Student: One helix of this target carries a tyrosine right beside a tryptophan, and a nanobody lies against the pair. The target is a DUF6922 domain-containing protein from the Microgenomates group.

Target sequence: MSIPKFLQTYLASYDLSKMDIQRDKDIIITEILNKGDGKALDWLVKSYKRNEIKEIVSKPVRGSWMRSVLDYWIKVFDLDIPKLVYNKSIINLNPY

Starting nanobody: EVQLVESGGGLVQAGGSLRLSCVASGIKDKDSMLAWYRQPPGNERDWVATIRLSRISYADSVKGRFTVSRDNAKNTLYLQMNSLEPEDTATYYCWDLANFIWGQGTLVTVSS

Predicted starting complex, target first:
């Protein structure tokens, strides 16, 4: 099961030929939820179940989330994430 | 609860235009990610267009012919379809990406 080449834009620092859809789902789901266009999002929902996506958002990857995007998905999935985990997940954390 | 209701489908001649509507109720966030899909007879649902955080993206097969717009006051997503071709014949669905919810669909038939 190969990762489509059009996704390289959203996975810029990764070698797609060395990625696995199940092993690397934390990274793949996170990057597409943050940056993906409609084509990428279409692929995502065909590749993973809603609960798999919800699980990734519930344990957000460190340093990988845009605040507005994470806030949106937390609201949609009705999640309660510890403040420390939330803060560590945000790209370019505000020092204040 | 989120509900999506599509309308505006019908029979149109090739080269014609049609505007579809998707009325979304129960959506708690006006930044919701909404999409249009279509299912040609006997085929799988194909992605058509998505609106996400005011950005709109289109499938290659419809770029330049279809336009998405949104009326937040009416909680309505529109699909303006121009230069219709027989290959555009399908049931068109509205989909809420975040909640994984589909509408019931509206049939578009493009006659040659």
């Amino acid at each position: 099961m190969s990762i489509p080449k059009f996704l390289q834009t959203y996975l810029a620092s990764y070698d797609l030929s060395k990625m696995d859809i199940q092993r690397d789902k934390d990274i793949i789901i996170t990057e597409i939820l943050n940056k993906g266009d409609g084509k990428a999002l279409d692929w995502l929902v065909k590749s993973y179940k809603r609960n798999e996506i919800k699980e990734i958002v519930s344990k957000p990857v460190r340093g990988s989330w845009m605040r507005s995007v994470l806030d949106y998905w937390i609201k949609v999935f009705d999640l309660d994430i510890p403040k420390l985990v939330y803060n560590k997940s945000i790209i370019n954390l505000n020092p204040y | 609860e989120v509900q999506l209701v599509e309308s505006g489908g019908g029979l149109v001649q090739a080269g014609g235009s049609l505007r579809l509507s998707c009325v979304a109720s129960g959506i708690k966030d006006k930044d919701s990610m909404l999409a249009w899909y279509r299912q040609p007879p006997g085929n799988e649902r194909d992605w058509v267009a998505t609106i996400r955080l005011s950005r709109i993206s289109y499938a290659d097969s419809v770029k330049g012919r279809f336009t998405v717009s949104r009326d937040n006051a009416k909680n309505t997503l529109y699909l303006q379809m121009n230069s219709l071709e027989p290959e555009d014949t399908a049931t068109y669905y509205c989909w809420d990406l975040a909640n994984f919810i589909w509408g019931q669909g509206t049939l578009v038939t493009v006659s040659s």

Tutor: That is the target's Tyr72, next to Trp73, with each chain numbered sequentially rather than by an antibody scheme. Every structure and binding effect here is a computer prediction, not a measurement. Replacements are always in the nanobody, and each candidate is compared with the parent, the best design so far.

Student: Take arginine 52 to tyrosine with leucine 53 to glycine, in CDR2. Arg52 hydrogen-bonds to the target's backbone at Ile32, Leu33, Asn34 and Gly36, while Leu53 has no steady contact. Is binding better or worse?

Tutor: Better, by prediction, so both carry forward. Tyr52 rests on the target's Leu33, Leu41 and Tyr72 and hydrogen-bonds to Trp73 and the Leu33 backbone. Binder Arg55 also reaches the target's Asn34 backbone. A ring plausibly suits this hydrophobic patch, though Gly53 may share the credit.

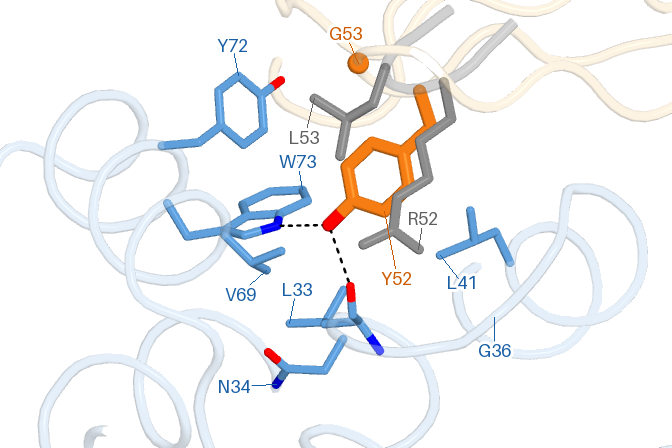
Arginine 52 to tyrosine and leucine 53 to glycine near target Leu33, Leu41, Tyr72 and Trp73, with old side chains gray, new ones orange and target residues blue. These views use one predicted model apiece and draw its polar contacts as dashes; a bond that most other predictions lack is treated as absent in the text.

Student: Does threonine 50 to serine with tyrosine 52 to glutamine gain or lose affinity? Thr50 touches the target's Gly38, and Tyr52 covers that patch.

Tutor: It is predicted to lose a great deal. No reliable pose emerges, so removal of the ring is only a suspected cause.

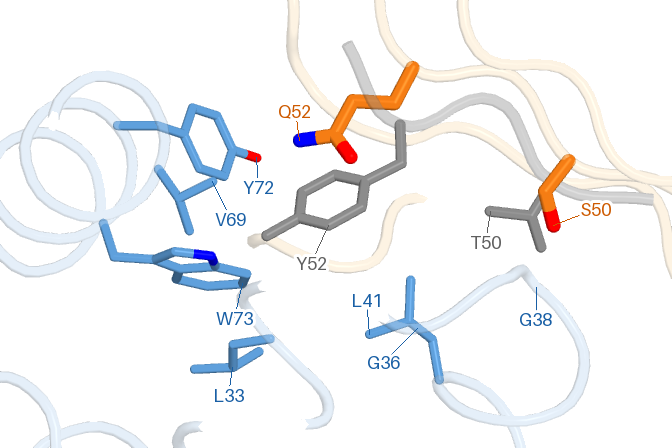
Tyrosine 52 to glutamine and threonine 50 to serine, with target Gly38, Leu41 and Tyr72.

Student: Serine 32 to leucine with threonine 50 to histidine? Ser32, in CDR1, grazes the target's Tyr72, and Thr50 meets Gly38. Stronger or weaker?

Tutor: Weaker, the model suggests. His50 touches the target's Asp37, Gly38 and Leu41, but Leu32 finds no partner and binder Ala98 leaves the target's Trp73. The added bulk may shift the fit.

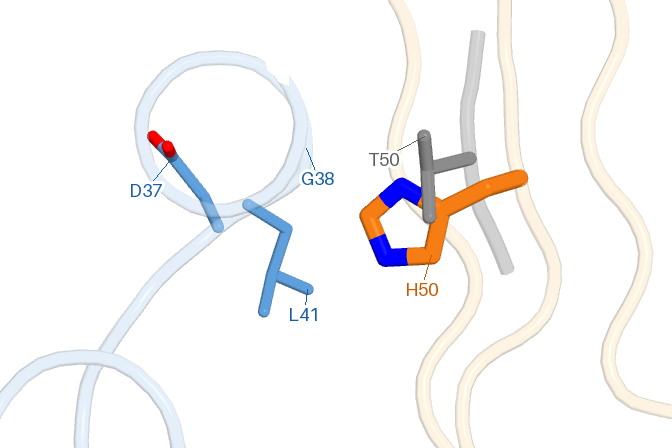
Threonine 50 to histidine beside target Asp37, Gly38 and Leu41.

Student: Asp29 lies against the target's Tyr72 and forms a salt bridge with Lys75. Is aspartate 29 to alanine better or worse?

Tutor: Worse, as modelled. Ala29 makes no lasting contact, and the lost charge pair probably matters in this parent.

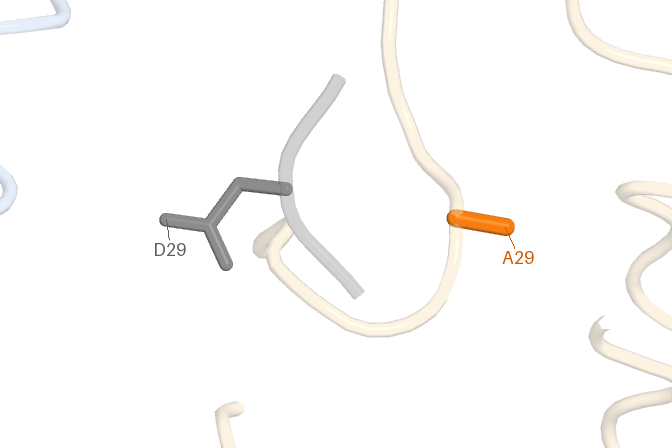
Aspartate 29 to alanine, with the old binder laid onto the new pose and no target residue near enough to draw.

Student: Aspartate 31 to methionine with phenylalanine 100 to aspartate? Asp31 brushes the target's Tyr72, and Phe100, in CDR3, covers Val45 and Arg50. Gain or loss?

Tutor: Neither, in the prediction. Met31 settles on the target's Tyr72, while Asp100 keeps Arg50 but drops Val45. The effects may cancel.

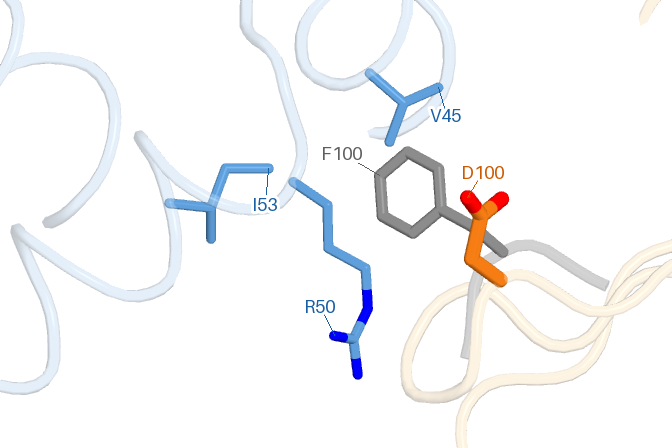
Phenylalanine 100 to aspartate near target Val45, Arg50 and Ile53.

Student: Is tyrosine 52 to methionine with isoleucine 56 to threonine stronger or weaker? Tyr52 sits among the target's Leu33, Leu41, Tyr72 and Trp73, while Ile56 has no regular partner.

Tutor: Predicted to be much weaker. Neither new residue holds a contact, and binder Arg55 loses its bonds to the target's backbone. A flexible hydrophobic chain seems a poor substitute for tyrosine, though Thr56 may contribute.

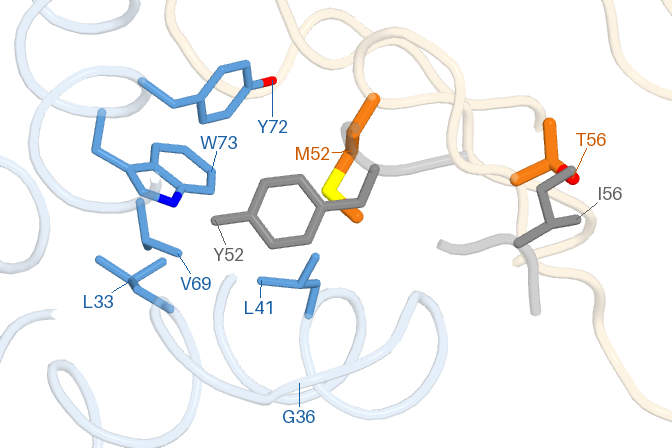
Tyrosine 52 to methionine and isoleucine 56 to threonine, with target Leu33, Leu41 and Trp73.

Student: Ser57 hydrogen-bonds to the backbone of the target's Gly38. Is serine 57 to proline better or worse?

Tutor: Far worse, by prediction, with no dependable pose. Proline's side chain cannot make that bond, and its ring may distort the binder's backbone.

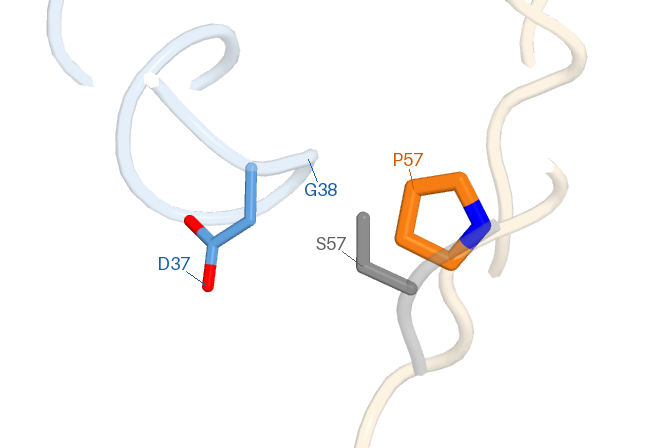
Serine 57 to proline, with target Asp37 and Gly38.

Student: Serine 32 to phenylalanine with tyrosine 52 to phenylalanine? Ser32 skims the target's Tyr72, and Tyr52 both packs and hydrogen-bonds. Does affinity rise or fall?

Tutor: Predicted affinity falls. Phe32 still only skims the target's Tyr72, and Phe52 keeps just that ring as a partner. The missing hydroxyl is a likely cause.

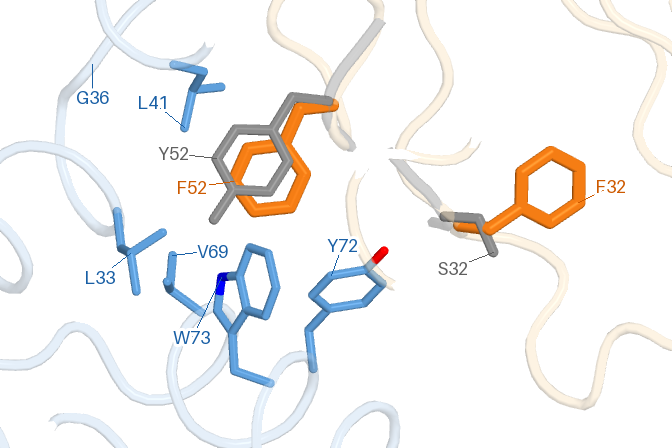
Tyrosine 52 and serine 32 to phenylalanine, with target Leu33, Tyr72 and Trp73.

Student: And serine 32 to proline, at that same glancing contact with the target's Tyr72? Stronger or weaker?

Tutor: Equivalent, the model suggests. Pro32 touches just as lightly, so the serine side chain probably contributes little.

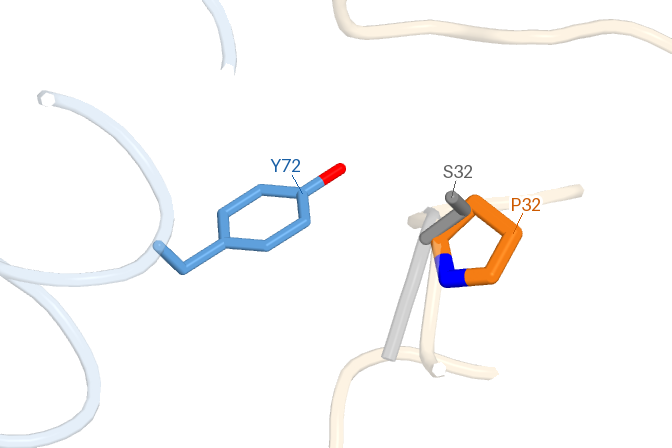
Serine 32 to proline beside target Tyr72.

Student: Aspartate 29 to proline with serine 57 to threonine? Asp29 meets the target's Tyr72 and Lys75, and Ser57 bonds to Gly38. Better or worse?

Tutor: Predicted worse. Thr57 preserves the bond and adds the target's Asp37, but Pro29 loses its partners. As with alanine, the missing salt bridge may be responsible.

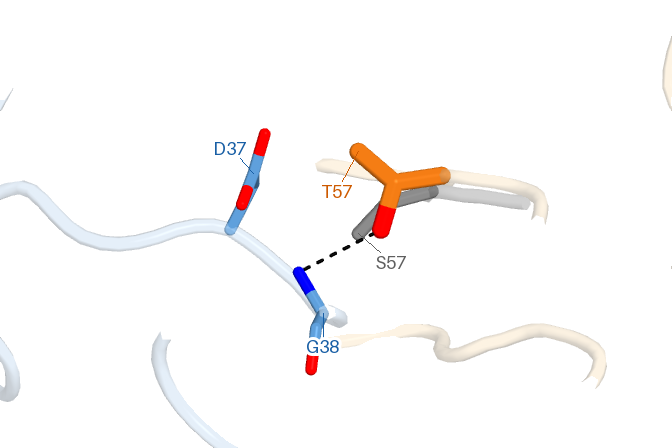
Serine 57 to threonine beside target Asp37 and Gly38.

Student: Does serine 32 to tryptophan with arginine 55 to alanine gain or lose? Ser32 grazes the target's Tyr72, and Arg55 bonds to the backbone of Asn34 and Gly36.

Tutor: Neither, as computed. Trp32 remains marginal, Ala55 loses contact, and binder Met33 drops its backbone bond to the target's Tyr72. Those bonds seem dispensable here, though the contacts don't show why.

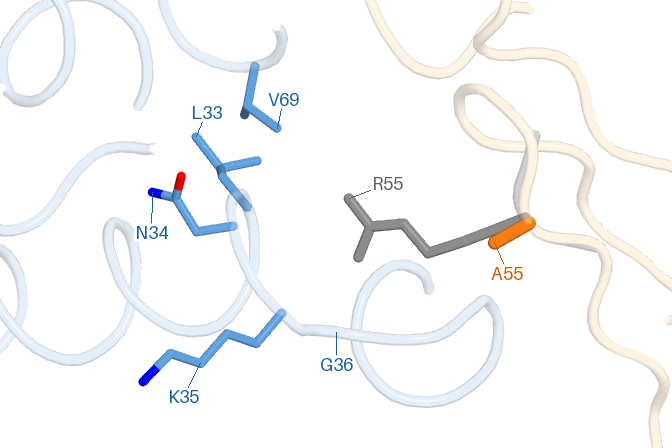
Arginine 55 to alanine near target Asn34 and Gly36.

Student: What about tyrosine 52 to phenylalanine alone? Tyr52 bonds to the target's Trp73 and Leu33 backbone. Stronger or weaker?

Tutor: Weaker, by prediction. Phe52 keeps only a faint touch on the target's Tyr72. This isolates the hydroxyl, which seems to hold the ring in place.

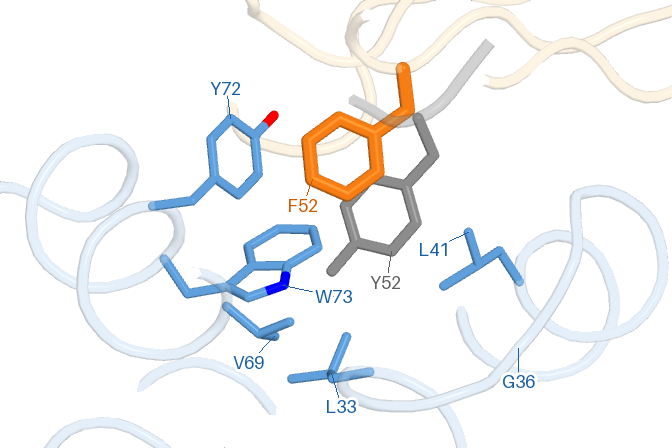
Tyrosine 52 to phenylalanine, with target Leu33, Leu41, Tyr72 and Trp73.

Student: Met33, in CDR1, leans on the target's Leu41, and its backbone bonds to Tyr72. Is methionine 33 to alanine better or worse?

Tutor: Far better, as modelled, and this becomes the parent. Ala33 keeps the backbone bond and meets the target's Trp73. Binder Asp31 gains a backbone bond to the target's Tyr72 and a salt bridge with Lys75. Binder Tyr52 trades its hydrogen bonds for one to the target's Gly36 backbone, and Thr50 leaves Gly38. Removing bulk probably lets the loops settle more snugly.

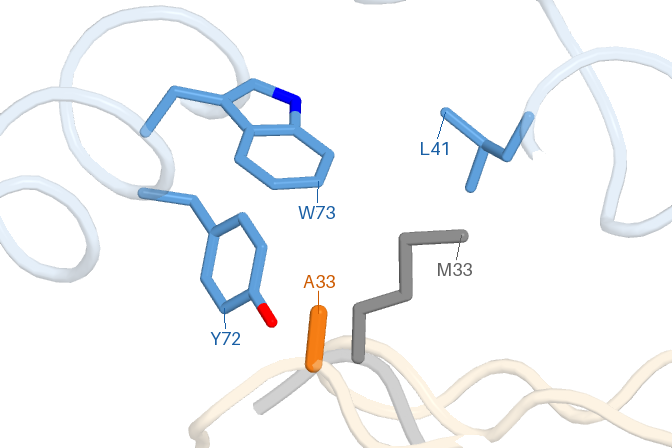
Methionine 33 to alanine near target Leu41, Tyr72 and Trp73.

Student: Leu97, in CDR3, nestles against the target's Leu41, Val45 and Trp73. Does leucine 97 to phenylalanine gain or lose affinity?

Tutor: It loses predicted affinity. Phe97 adds the target's Ile53 and Phe77, but binder Ala98 leaves Phe77 and Asp29 loses its bridge to the target's Lys75. The larger ring may displace its neighbours.

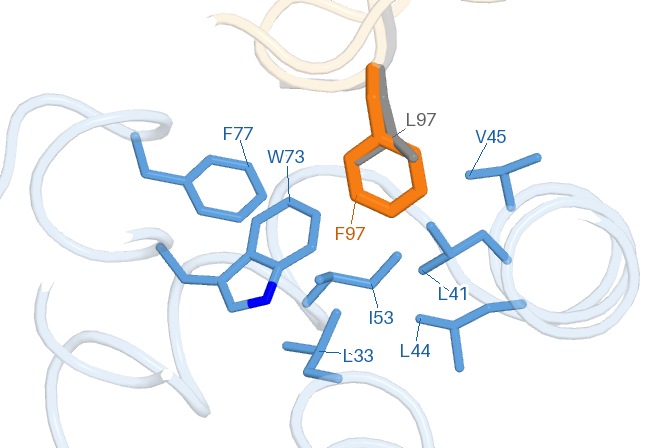
Leucine 97 to phenylalanine among target Leu41, Val45, Ile53, Trp73 and Phe77.

Student: Take leucine 97 to serine, asparagine 99 to threonine and phenylalanine 100 to proline. Leu97 fills that hydrophobic spot, Asn99 brushes the target's Arg50, and Phe100 spans Val45, Lys49, Arg50 and Ile53. Stronger or weaker?

Tutor: Much weaker, the model suggests, with no convincing pose. Losing two hydrophobic side chains while constraining the loop could explain it, but the effects can't be separated.

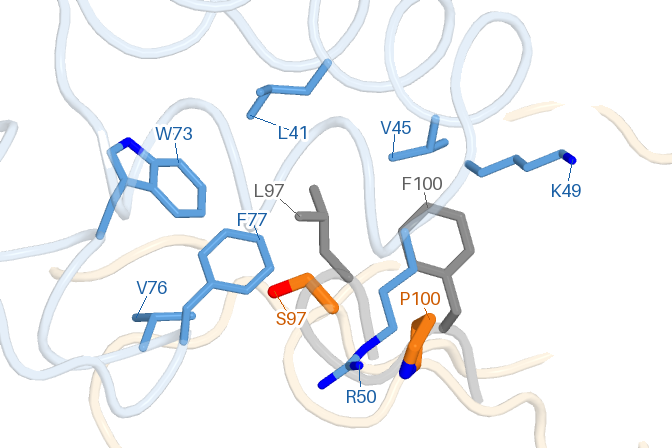
Leucine 97 to serine and phenylalanine 100 to proline, laid onto the parent's pose, with target Val45, Arg50 and Trp73.

Student: Aspartate 29 to alanine, serine 57 to aspartate and asparagine 99 to serine? Asp29 pairs with the target's Lys75, Ser57 bonds to Gly38, and Asn99 grazes Arg50. Better or worse?

Tutor: Predicted better, so all three carry forward. Asp57 keeps the bond and lies against the target's Asp37 and Gly38, while Tyr52 gains a bond to the Gly38 backbone. Ala29 loses contact, and Ser99 stays marginal. Binder Asp31 now pairs with the target's Lys75, which may explain why Asp29 can go this time. No single replacement can claim the gain.

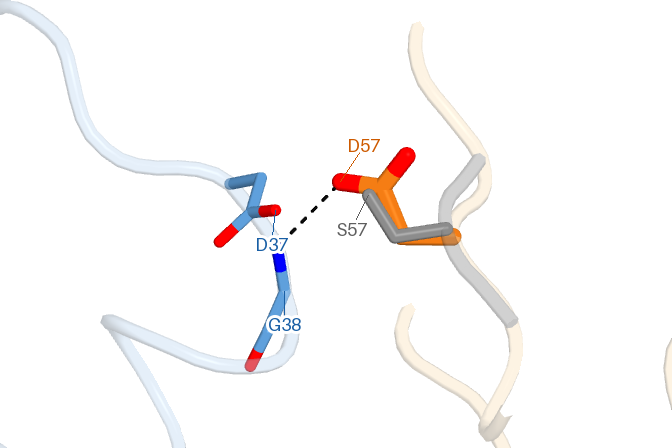
Serine 57 to aspartate beside target Asp37 and Gly38.

Student: Then does aspartate 31 to valine gain or lose, given Asp31's bridge to the target's Lys75?

Tutor: Neither, by prediction. The bridge goes, but Val31's backbone bonds to the target's Tyr72, perhaps compensating.

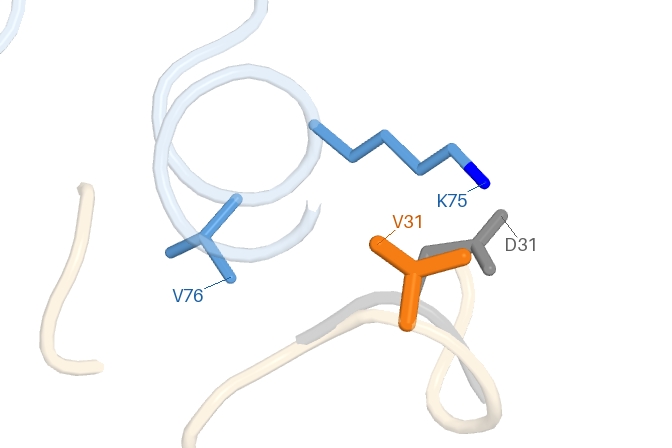
Aspartate 31 to valine near target Lys75 and Val76.

Student: Ala98 sits against the target's Val76 and Phe77. Is alanine 98 to phenylalanine stronger or weaker?

Tutor: Far weaker, as modelled. Phe98 also reaches the target's Val45, Ile53 and Trp73, but binder Leu97 loses Trp73 and Phe77, and Tyr52 loses its bond to the target's Gly38. The ring probably takes space that Leu97 needs.

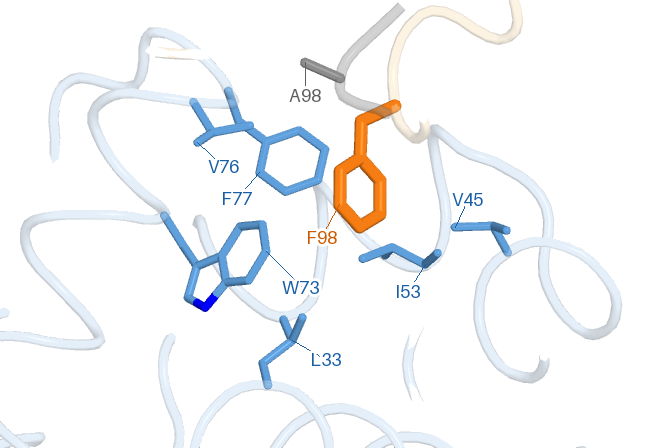
Alanine 98 to phenylalanine among target Val45, Trp73, Val76 and Phe77.

Student: Aspartate 57 to tyrosine with phenylalanine 100 to tyrosine? Asp57 bonds to the target's Gly38, and Phe100 covers Val45, Lys49, Arg50 and Ile53. Better or worse?

Tutor: Predicted worse. Tyr100 bonds to the target's backbone at Val45 and Tyr48 but leaves Ile53. Neither Tyr57 nor Tyr52 now bonds to the target's Gly38, which may outweigh the new bonds.

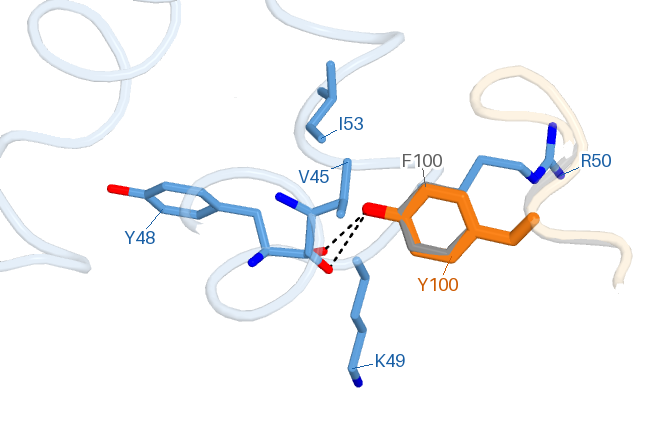
Phenylalanine 100 to tyrosine near target Val45, Tyr48, Arg50 and Ile53.

Student: Which design comes out best overall?

Tutor: The one carrying Ala29, Ala33, Tyr52, Gly53, Asp57 and Ser99. It is predicted to bind far better than the start, with a confidently modelled interface.

Final nanobody: EVQLVESGGGLVQAGGSLRLSCVASGIKAKDSALAWYRQPPGNERDWVATIYGSRIDYADSVKGRFTVSRDNAKNTLYLQMNSLEPEDTATYYCWDLASFIWGQGTLVTVSS

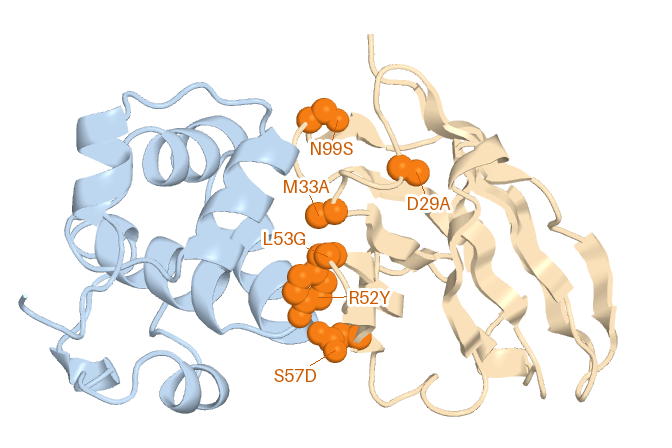
The final complex, target pale blue and binder pale orange, with side chains that differ from the start as orange spheres.

Student: So what does this target want from a binder?

Tutor: The predictions favor tyrosine at binder position 52, its ring on the target's Leu41 and Tyr72 and its hydroxyl available to the Gly36 to Gly38 backbone. They favor alanine at 33, beside the target's Trp73, and a short hydrogen-bonding side chain at 57, facing Gly38. An aspartate in CDR1 can pair with the target's Lys75, though that bridge is not always needed.

In CDR3, binder Leu97, Ala98 and Phe100 cover the hydrophobic surface formed by the target's Val45, Ile53, Trp73, Val76 and Phe77. Binder Tyr37, Trp47 and Trp95, never varied, hold the target's helix from Gly38 to Val45. The predictions argue against losing the hydroxyl at 52, proline at 57, stripping CDR3 of its hydrophobic side chains, and phenylalanine at 97 or 98, where extra contacts come at the neighbours' expense.